Side-chain swaps in a 68-residue minibinder

The target is the Pyridoxamine 5'-phosphate oxidase putative domain-containing protein from Erysipelotrichales.

Target sequence: MDKIYNIYQINSFLFDAKVIHLSVVENNKAKSCPIEMHMYYDHKLMFAIGTDNPLYQSMKTNPHICLTAYRNDRKWFRYTGKAVFENDPRYSQMMIRRCPTLTRYYNNTTGYQLMMFHLEDSSSYIIDEFNNTFRTTI

Starting binder: MDKEEKRDVLKNMKILISDIKIDEAALKEELSKEQTAGVKKVIKDLKEELATLFKMLPEFTEYFKKKL

Co-folded model of the target and the binder:
């Protein structure tokens, strides 16, 4: 009887982990950076990256990415797919309303924008400390 | 629903309640400015948050039915 993780369990997991590691492909090489912001809203699990982050352009060129997050109980999350940026500005505005300190970096003075994205054509798993793999419904 | 699932649902409800509080404050601000477009936008956000909360209630109440 295998456990299957639903969206609320994944959302809670990401809050527990605090940091999400984004991995991209740039010129046939892997690159990675930490990101911290996610949001489940409007039936979408979304993540944020600023236009100031060099990997933003890498994602625009090659949208196939991997997101991982590690929790203190030695479980981790892997979410692989095609990044699709949100065209509707309400999603980034909602993220900023949830975290107002983001306006220090993403404003008309700096010229940088916070971009929200979700994954399509994706697969996601929770993996425990014994390398048992559990499916998710997302 | 096992103990871990219950904790995750409760945590998501707490997160959602926190989001609702933020949007309630935003609604008060938009009303004080008398900005109709801003009021409509925040009400839309609140509707989505409430819809999510109501979707979560059956999962939560099933746990309590088993305990009672």
């Amino acid at each position: 009887m295998d456990k299957i993780y639903n969206i609320y369990q994944i959302n809670s997991f990401l809050f527990d982990a605090k940091v999400i590691h984004l991995s991209v492909v740039e010129n046939n090489k892997a690159k990675s950076c930490p990101i911290e912001m996610h949001m489940y809203y409007d039936h979408k699990l979304m993540f944020a990256i600023g236009t100031d982050n060099p990997l933003y352009q890498s994602m625009k060129t090659n949208p196939h990415i991997c997101l991982t997050a590690y929790r203190n109980d030695r479980k981790w999350f892997r979410y692989t797919g095609k990044a699709v940026f949100e065209n509707d500005p309400r999603y980034s505005q909602m993220m900023i309303r949830r975290c107002p300190t983001l306006t220090r970096y993403y404003n008309n003075t700096t010229g940088y924008q916070l971009m929200m994205f979700h994954l399509e054509d994706s697969s996601s798993y929770i993996i425990d400390e014994f390398n048992n793999t559990f499916r998710t419904t997302i | 629903m096992d103990k871990e699932e219950k904790r995750d649902v409760l945590k998501n409800m707490k997160i959602l309640i926190s989001d609702i509080k933020i949007d309630e404050a935003a609604l008060k601000e938009e009303l004080s400015k008398e900005q109709t477009a801003g009021v409509k936008k925040v009400i839309k956000d609140l509707k989505e948050e409430l819809a999510t909360l109501f979707k979560m209630l059956p999962e939560f109440t099933e746990y309590f039915k088993k305990k009672l």

All structures and binding effects here are computed predictions, not experimental findings.

Q: Would you expect the binder swap N12->S to push affinity up or down?

A: Up, by prediction. In the binder's first helix, N12 rests against target Y8 and hydrogen-bonds to its backbone and to target N11. Serine keeps only the packing, while binder D8 gains a salt bridge to target R71. The smaller side chain may let the helix settle more comfortably. The swap is kept.

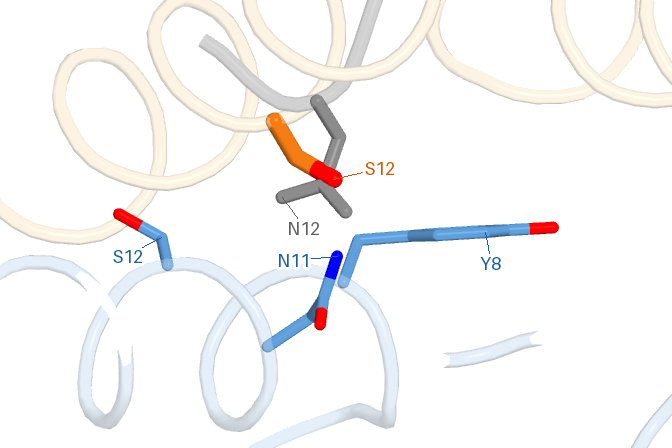
N12->S near target Y8, N11 and S12, with the old side chain gray, the new one orange and target residues blue. In every panel, a dashed line is a polar contact in that particular model; the text goes by what most predictions agree on, which may be fewer bonds.

Q: Does the binder bind the target better with I22->L?

A: No, it is predicted to bind far worse. I22, in the first helix, lies against target R97 and R98. With leucine no reliable pose emerges, so there are no new contacts to compare. Isoleucine branches closer to the backbone, a shape that may suit these arginine stems. I22 stays.

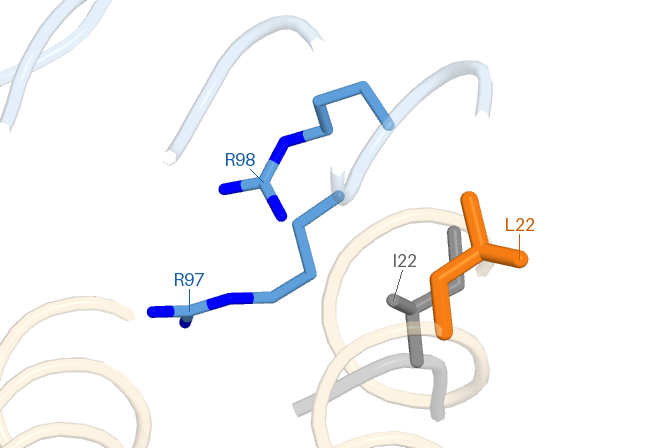
I22->L beside target R97 and R98.

Q: Does E4->M/K11->W weaken binding?

A: Yes, predicted binding falls sharply. In the first helix, E4 forms salt bridges with target K3, R71 and K75, and K11 forms one with target D16. The variant cannot be placed on the target with confidence. Losing complementary charges is a plausible cause, though neither swap is tested alone. Both are dropped.

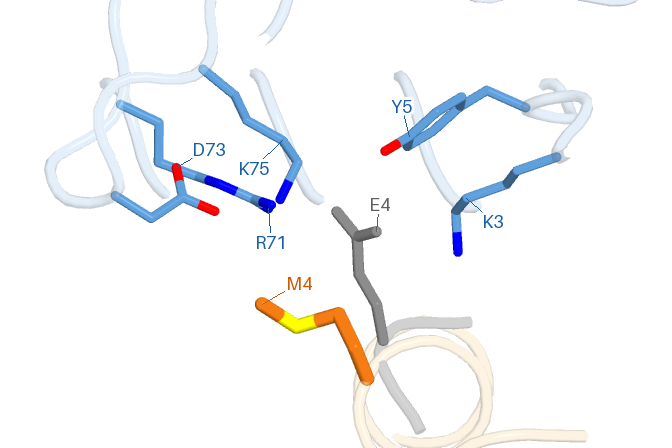
E4->M among target K3, Y5, R71, D73 and K75.

Q: Is L53->Q/K65->I an upgrade over the best design so far?

A: Yes, a large predicted upgrade. Both positions are in the second helix. L53 has no lasting target contact, whereas Q53 packs against target Y41; position 65 has none before or after. The pose shifts, and binder S12 gains a hydrogen bond to the backbone of target Y8. Better seating may explain the gain, but neither swap can take sole credit. Both carry forward.

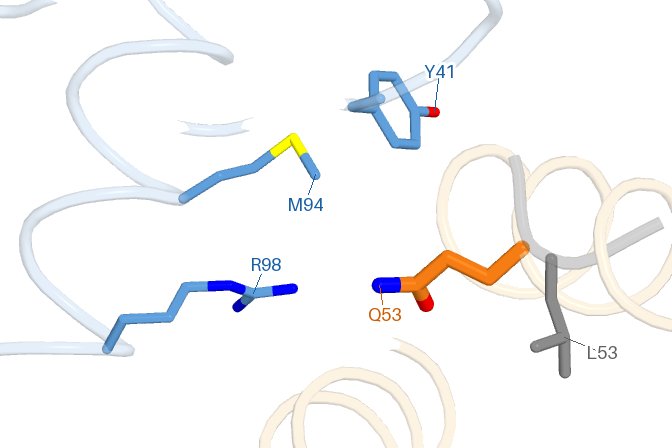
L53->Q near target Y41, M94 and R98, with the old binder laid onto the new pose.

Q: Does E5->Q/V9->W help or hurt?

A: It hurts predicted binding. In the first helix, E5 hydrogen-bonds to target N6 and touches target Q9, while Q5 leans on target K3 instead. Position 9 meets target Y8 as either valine or tryptophan, but binder E59 loses its hydrogen bond to that tyrosine. Lost bonds or added bulk could be responsible. Neither swap is kept.

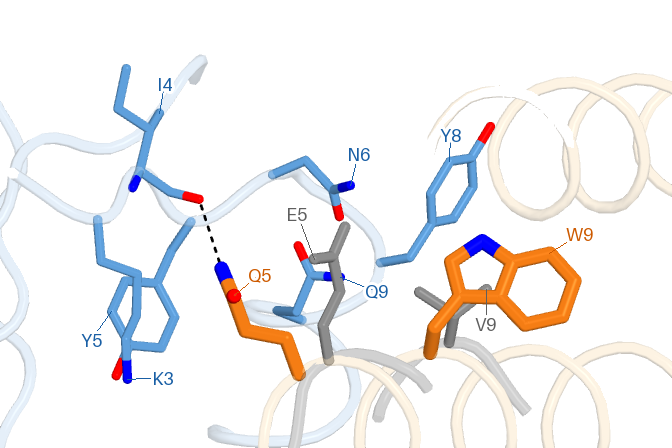
E5->Q/V9->W with target K3, N6, Y8, Q9 and their neighbors.

Q: In your view, does D23->A move affinity up or down?

A: Far down, in the prediction. D23, in the first helix, forms salt bridges with target R97 and R98. Alanine holds no steady contact, the binder shifts, and binder S12 loses its backbone bond to target Y8. A polar group beside these arginines may help hold the pose. D23 stays.

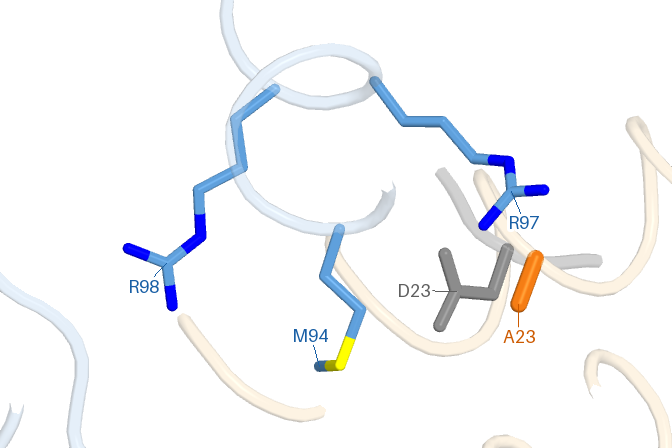
D23->A near target M94, R97 and R98.

Q: Does the binder hold the target better with E4->Y/E49->Q?

A: No, modelled binding is far worse. Tyrosine at position 4 gives up the salt bridges to target K3, R71 and K75. In the second helix, E49 touches target M94 and pairs with target R97; in a shifted pose, Q49 instead meets target Y41 and hydrogen-bonds to the backbone of target Y40 and D42. These contacts apparently cannot replace two acids facing positive charges. The pair is dropped.

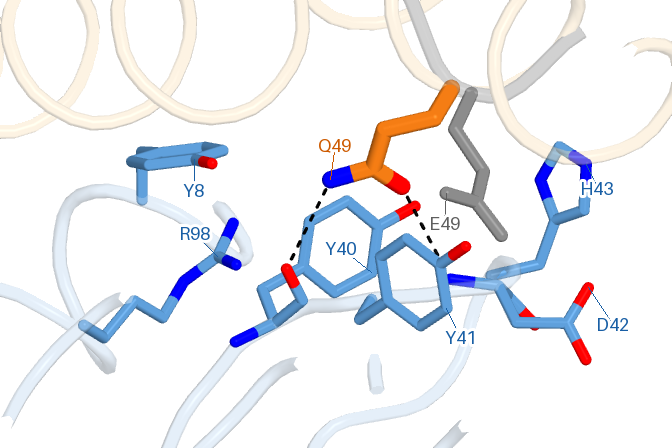
E49->Q near target Y40, Y41 and D42, with the old binder laid onto the new pose.

Q: Does E49->R weaken binding?

A: Yes, it is predicted to. Arginine keeps the contact with target M94 and adds target Y41, but puts a positive charge beside target R97, where glutamate makes a salt bridge. Binder D23 also loses its bridge to R97. Repulsion is a likely cause, and E49 stays.

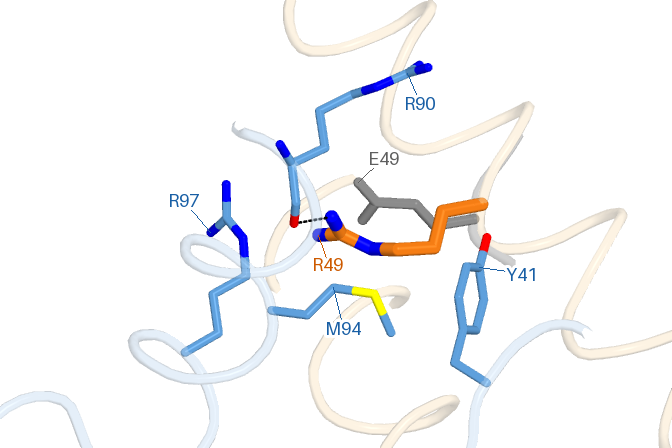
E49->R among target Y41, R90, M94 and R97.

Q: Is G38->D an upgrade over the best design so far?

A: No, it is computed to be a sideways move. Neither glycine nor aspartate at this second-helix position makes steady contact with the target, so the added charge seems to have no partner there. G38 stays.

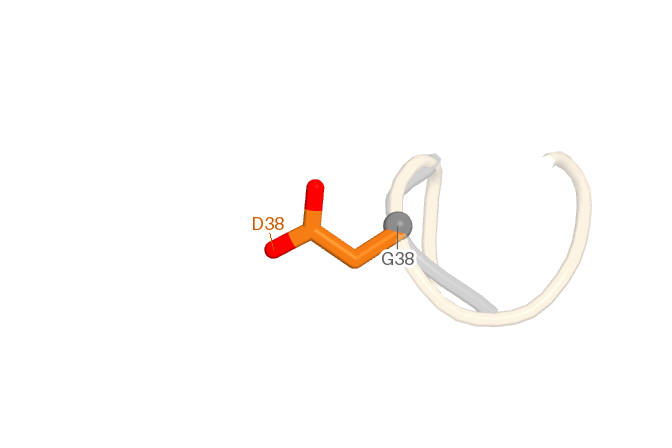
G38->D, with no target residue close enough to draw.

Q: Does D23->N help or hurt?

A: Neither, by prediction. Asparagine loses the salt bridges to target R97 and R98 and only grazes target M94 and R97. Given how poorly alanine fares, aspartate's size and polarity may matter more here than its charge. The swap is not kept.

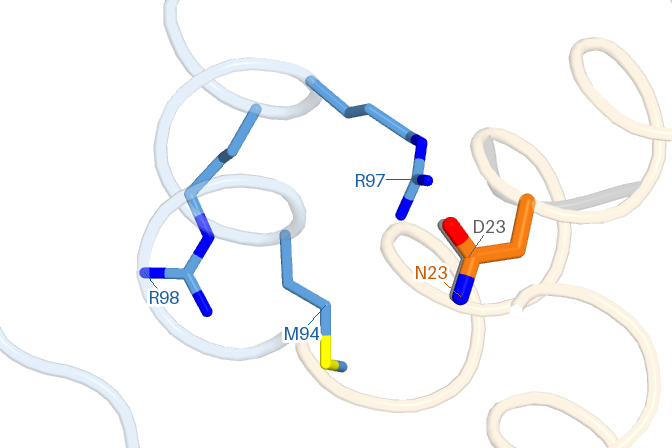
D23->N near target M94, R97 and R98.

Q: Which way do you think D23->L pushes affinity?

A: Predicted affinity goes steeply down. Leucine also forfeits both salt bridges and merely brushes target R97, but here the pose shifts too. Leucine is roughly asparagine's size, which points to polarity as what this position needs. D23 stays.

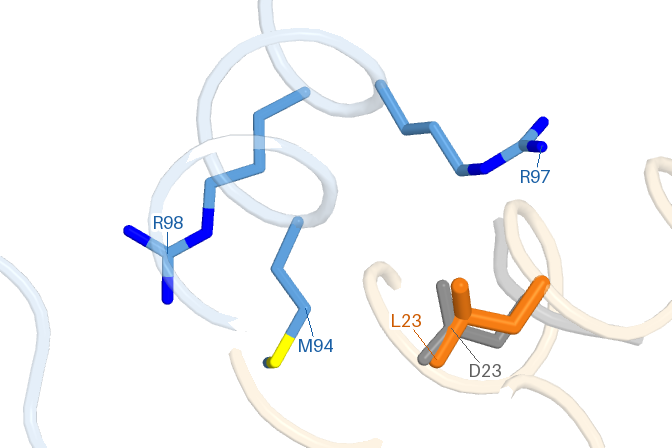
D23->L near target M94, R97 and R98.

Q: Does the binder bind better with D19->Q/Q53->M?

A: No, it is expected to bind about the same. In the first helix, Q19 keeps aspartate's packing against target R98 but lacks its salt bridge. Position 53 moves from target Y41 to target Y8 as the pose shifts. The swaps may each be harmless or may offset one another. Neither is kept.

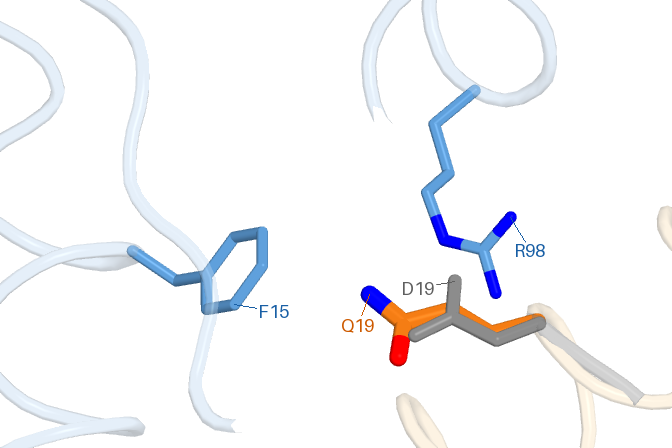
D19->Q beside target F15 and R98.

Q: Does F60->M weaken binding?

A: No, it strengthens predicted binding. Both side chains pack against target Y8 from the second helix, and binder E59 loses its hydrogen bond to that tyrosine, so the contacts alone do not explain the gain. Flexible methionine may fit the ring better than rigid phenylalanine does. This variant becomes the best design so far.

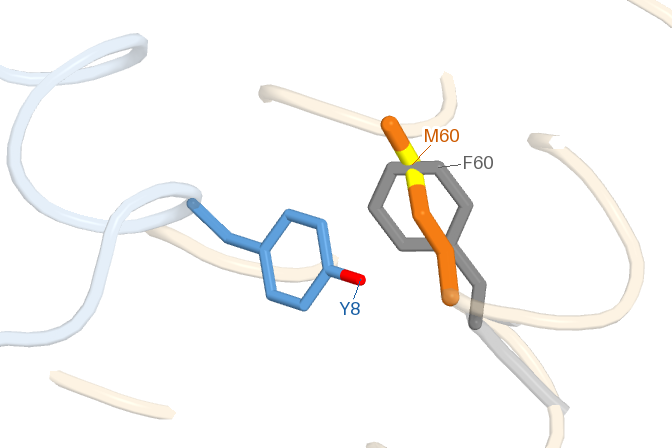
F60->M beside target Y8.

Q: Is V42->K an upgrade over the best design so far?

A: No, it is a large predicted downgrade. Neither residue at this second-helix position holds a target contact. Elsewhere, binder I22 and D23 lose their contacts with target R98, so the harm looks indirect, perhaps because a long, charged side chain disturbs how the binder's helices sit together. V42 stays.

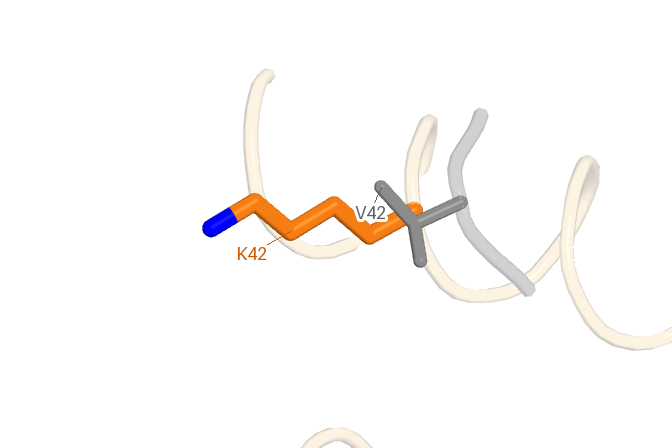
V42->K, with no target residue close enough to draw.

Q: Does D2->E/E5->F help or hurt?

A: It hurts, by prediction. Position 2, in the binder's opening loop, keeps its salt bridge to target K3. F5 still touches target Q9 but cannot make glutamate's hydrogen bond to target N6. That bond also disappears in E5->Q/V9->W, suggesting it matters, although neither variant isolates it. Both swaps are dropped.

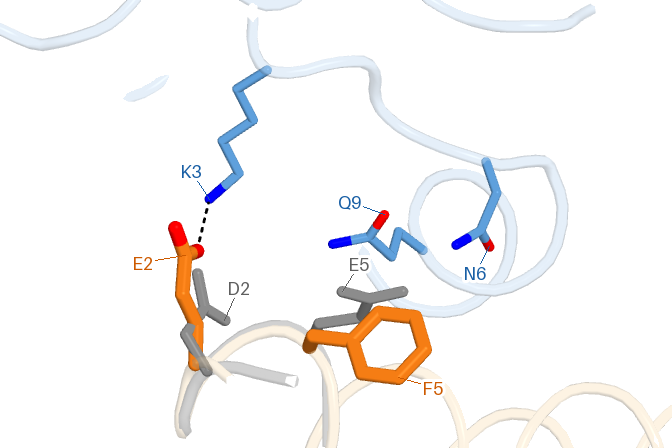
D2->E/E5->F near target K3, N6 and Q9.

Q: Would you say E59->G sends affinity up or down?

A: Down, as modelled. E59, in the second helix, hydrogen-bonds to target H43. Glycine has no side chain to do so, and the pose shifts. Glycine also tends to loosen helices, which may add to the cost. E59 stays.

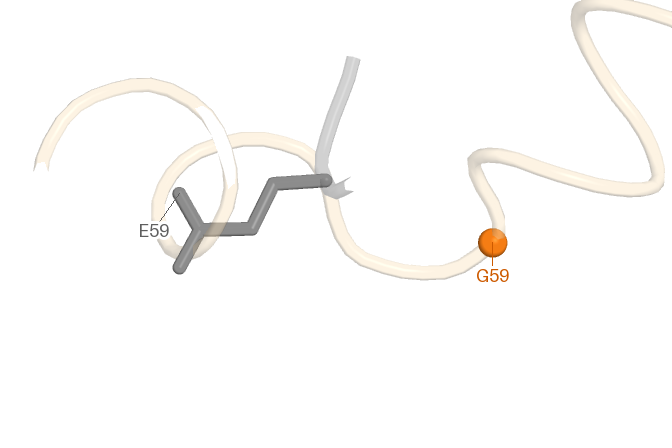
E59->G, with the old binder laid onto the new pose and no target residue close enough to draw.

Q: Does the binder bind the target better with A26->E/Q35->K?

A: No, predicted binding is about the same. In the first helix, A26 just reaches target R97, and E26 packs against it without forming a salt bridge. Loop position 35 has no steady target contact either way. The extra packing seems to add little, and the pair is not kept.

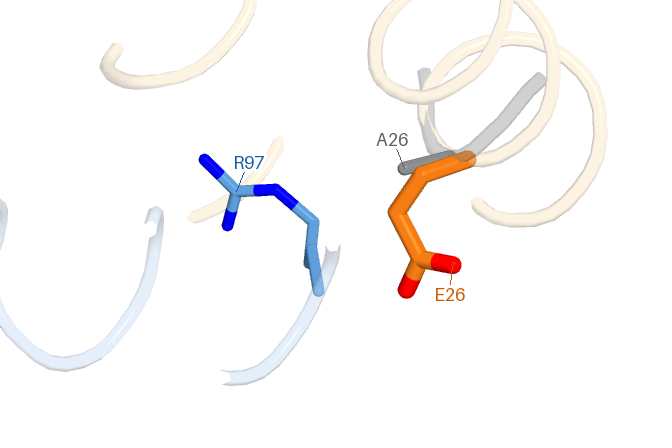
A26->E beside target R97.

The best design overall carries N12->S/L53->Q/F60->M/K65->I. It is predicted to bind far better than the starting binder, with a confidently modelled interface.

Final binder: MDKEEKRDVLKSMKILISDIKIDEAALKEELSKEQTAGVKKVIKDLKEELATQFKMLPEMTEYFIKKL

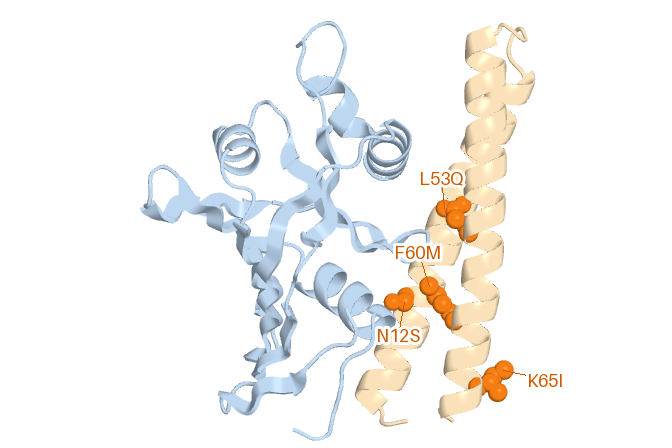
The final complex, with the target pale blue, the binder pale orange and side chains that differ from the start as orange spheres.

The predictions favor a binder that meets the target's two positive patches with acidic side chains. Binder D2, E4 and D8 face the patch of target K3, R71 and K75, while binder D19, D23, D45, E48 and E49 face that of target R90, R97 and R98. Binder R7 and K11 supply the opposite charge for target D16. Beside the arginines, binder position 22 favors isoleucine over leucine, and position 23 favors a compact polar residue, aspartate or asparagine.

The target's aromatic residues provide the packing surface. Target Y8 is best met by a small serine at binder position 12 and a flexible methionine at 60, along with binder Y63. Binder I15 covers target F15, and binder T52, Q53 and M56 cover target Y41. Glutamates at binder positions 5 and 59 add hydrogen bonds to target N6 and H43.

The predictions argue against alanine or leucine at binder position 23, arginine at 49, glycine at 59 and, from paired swaps only, removing the charges at 4, 5 and 11. They also disfavor lysine at 42, so a position without target contacts is not necessarily free to change.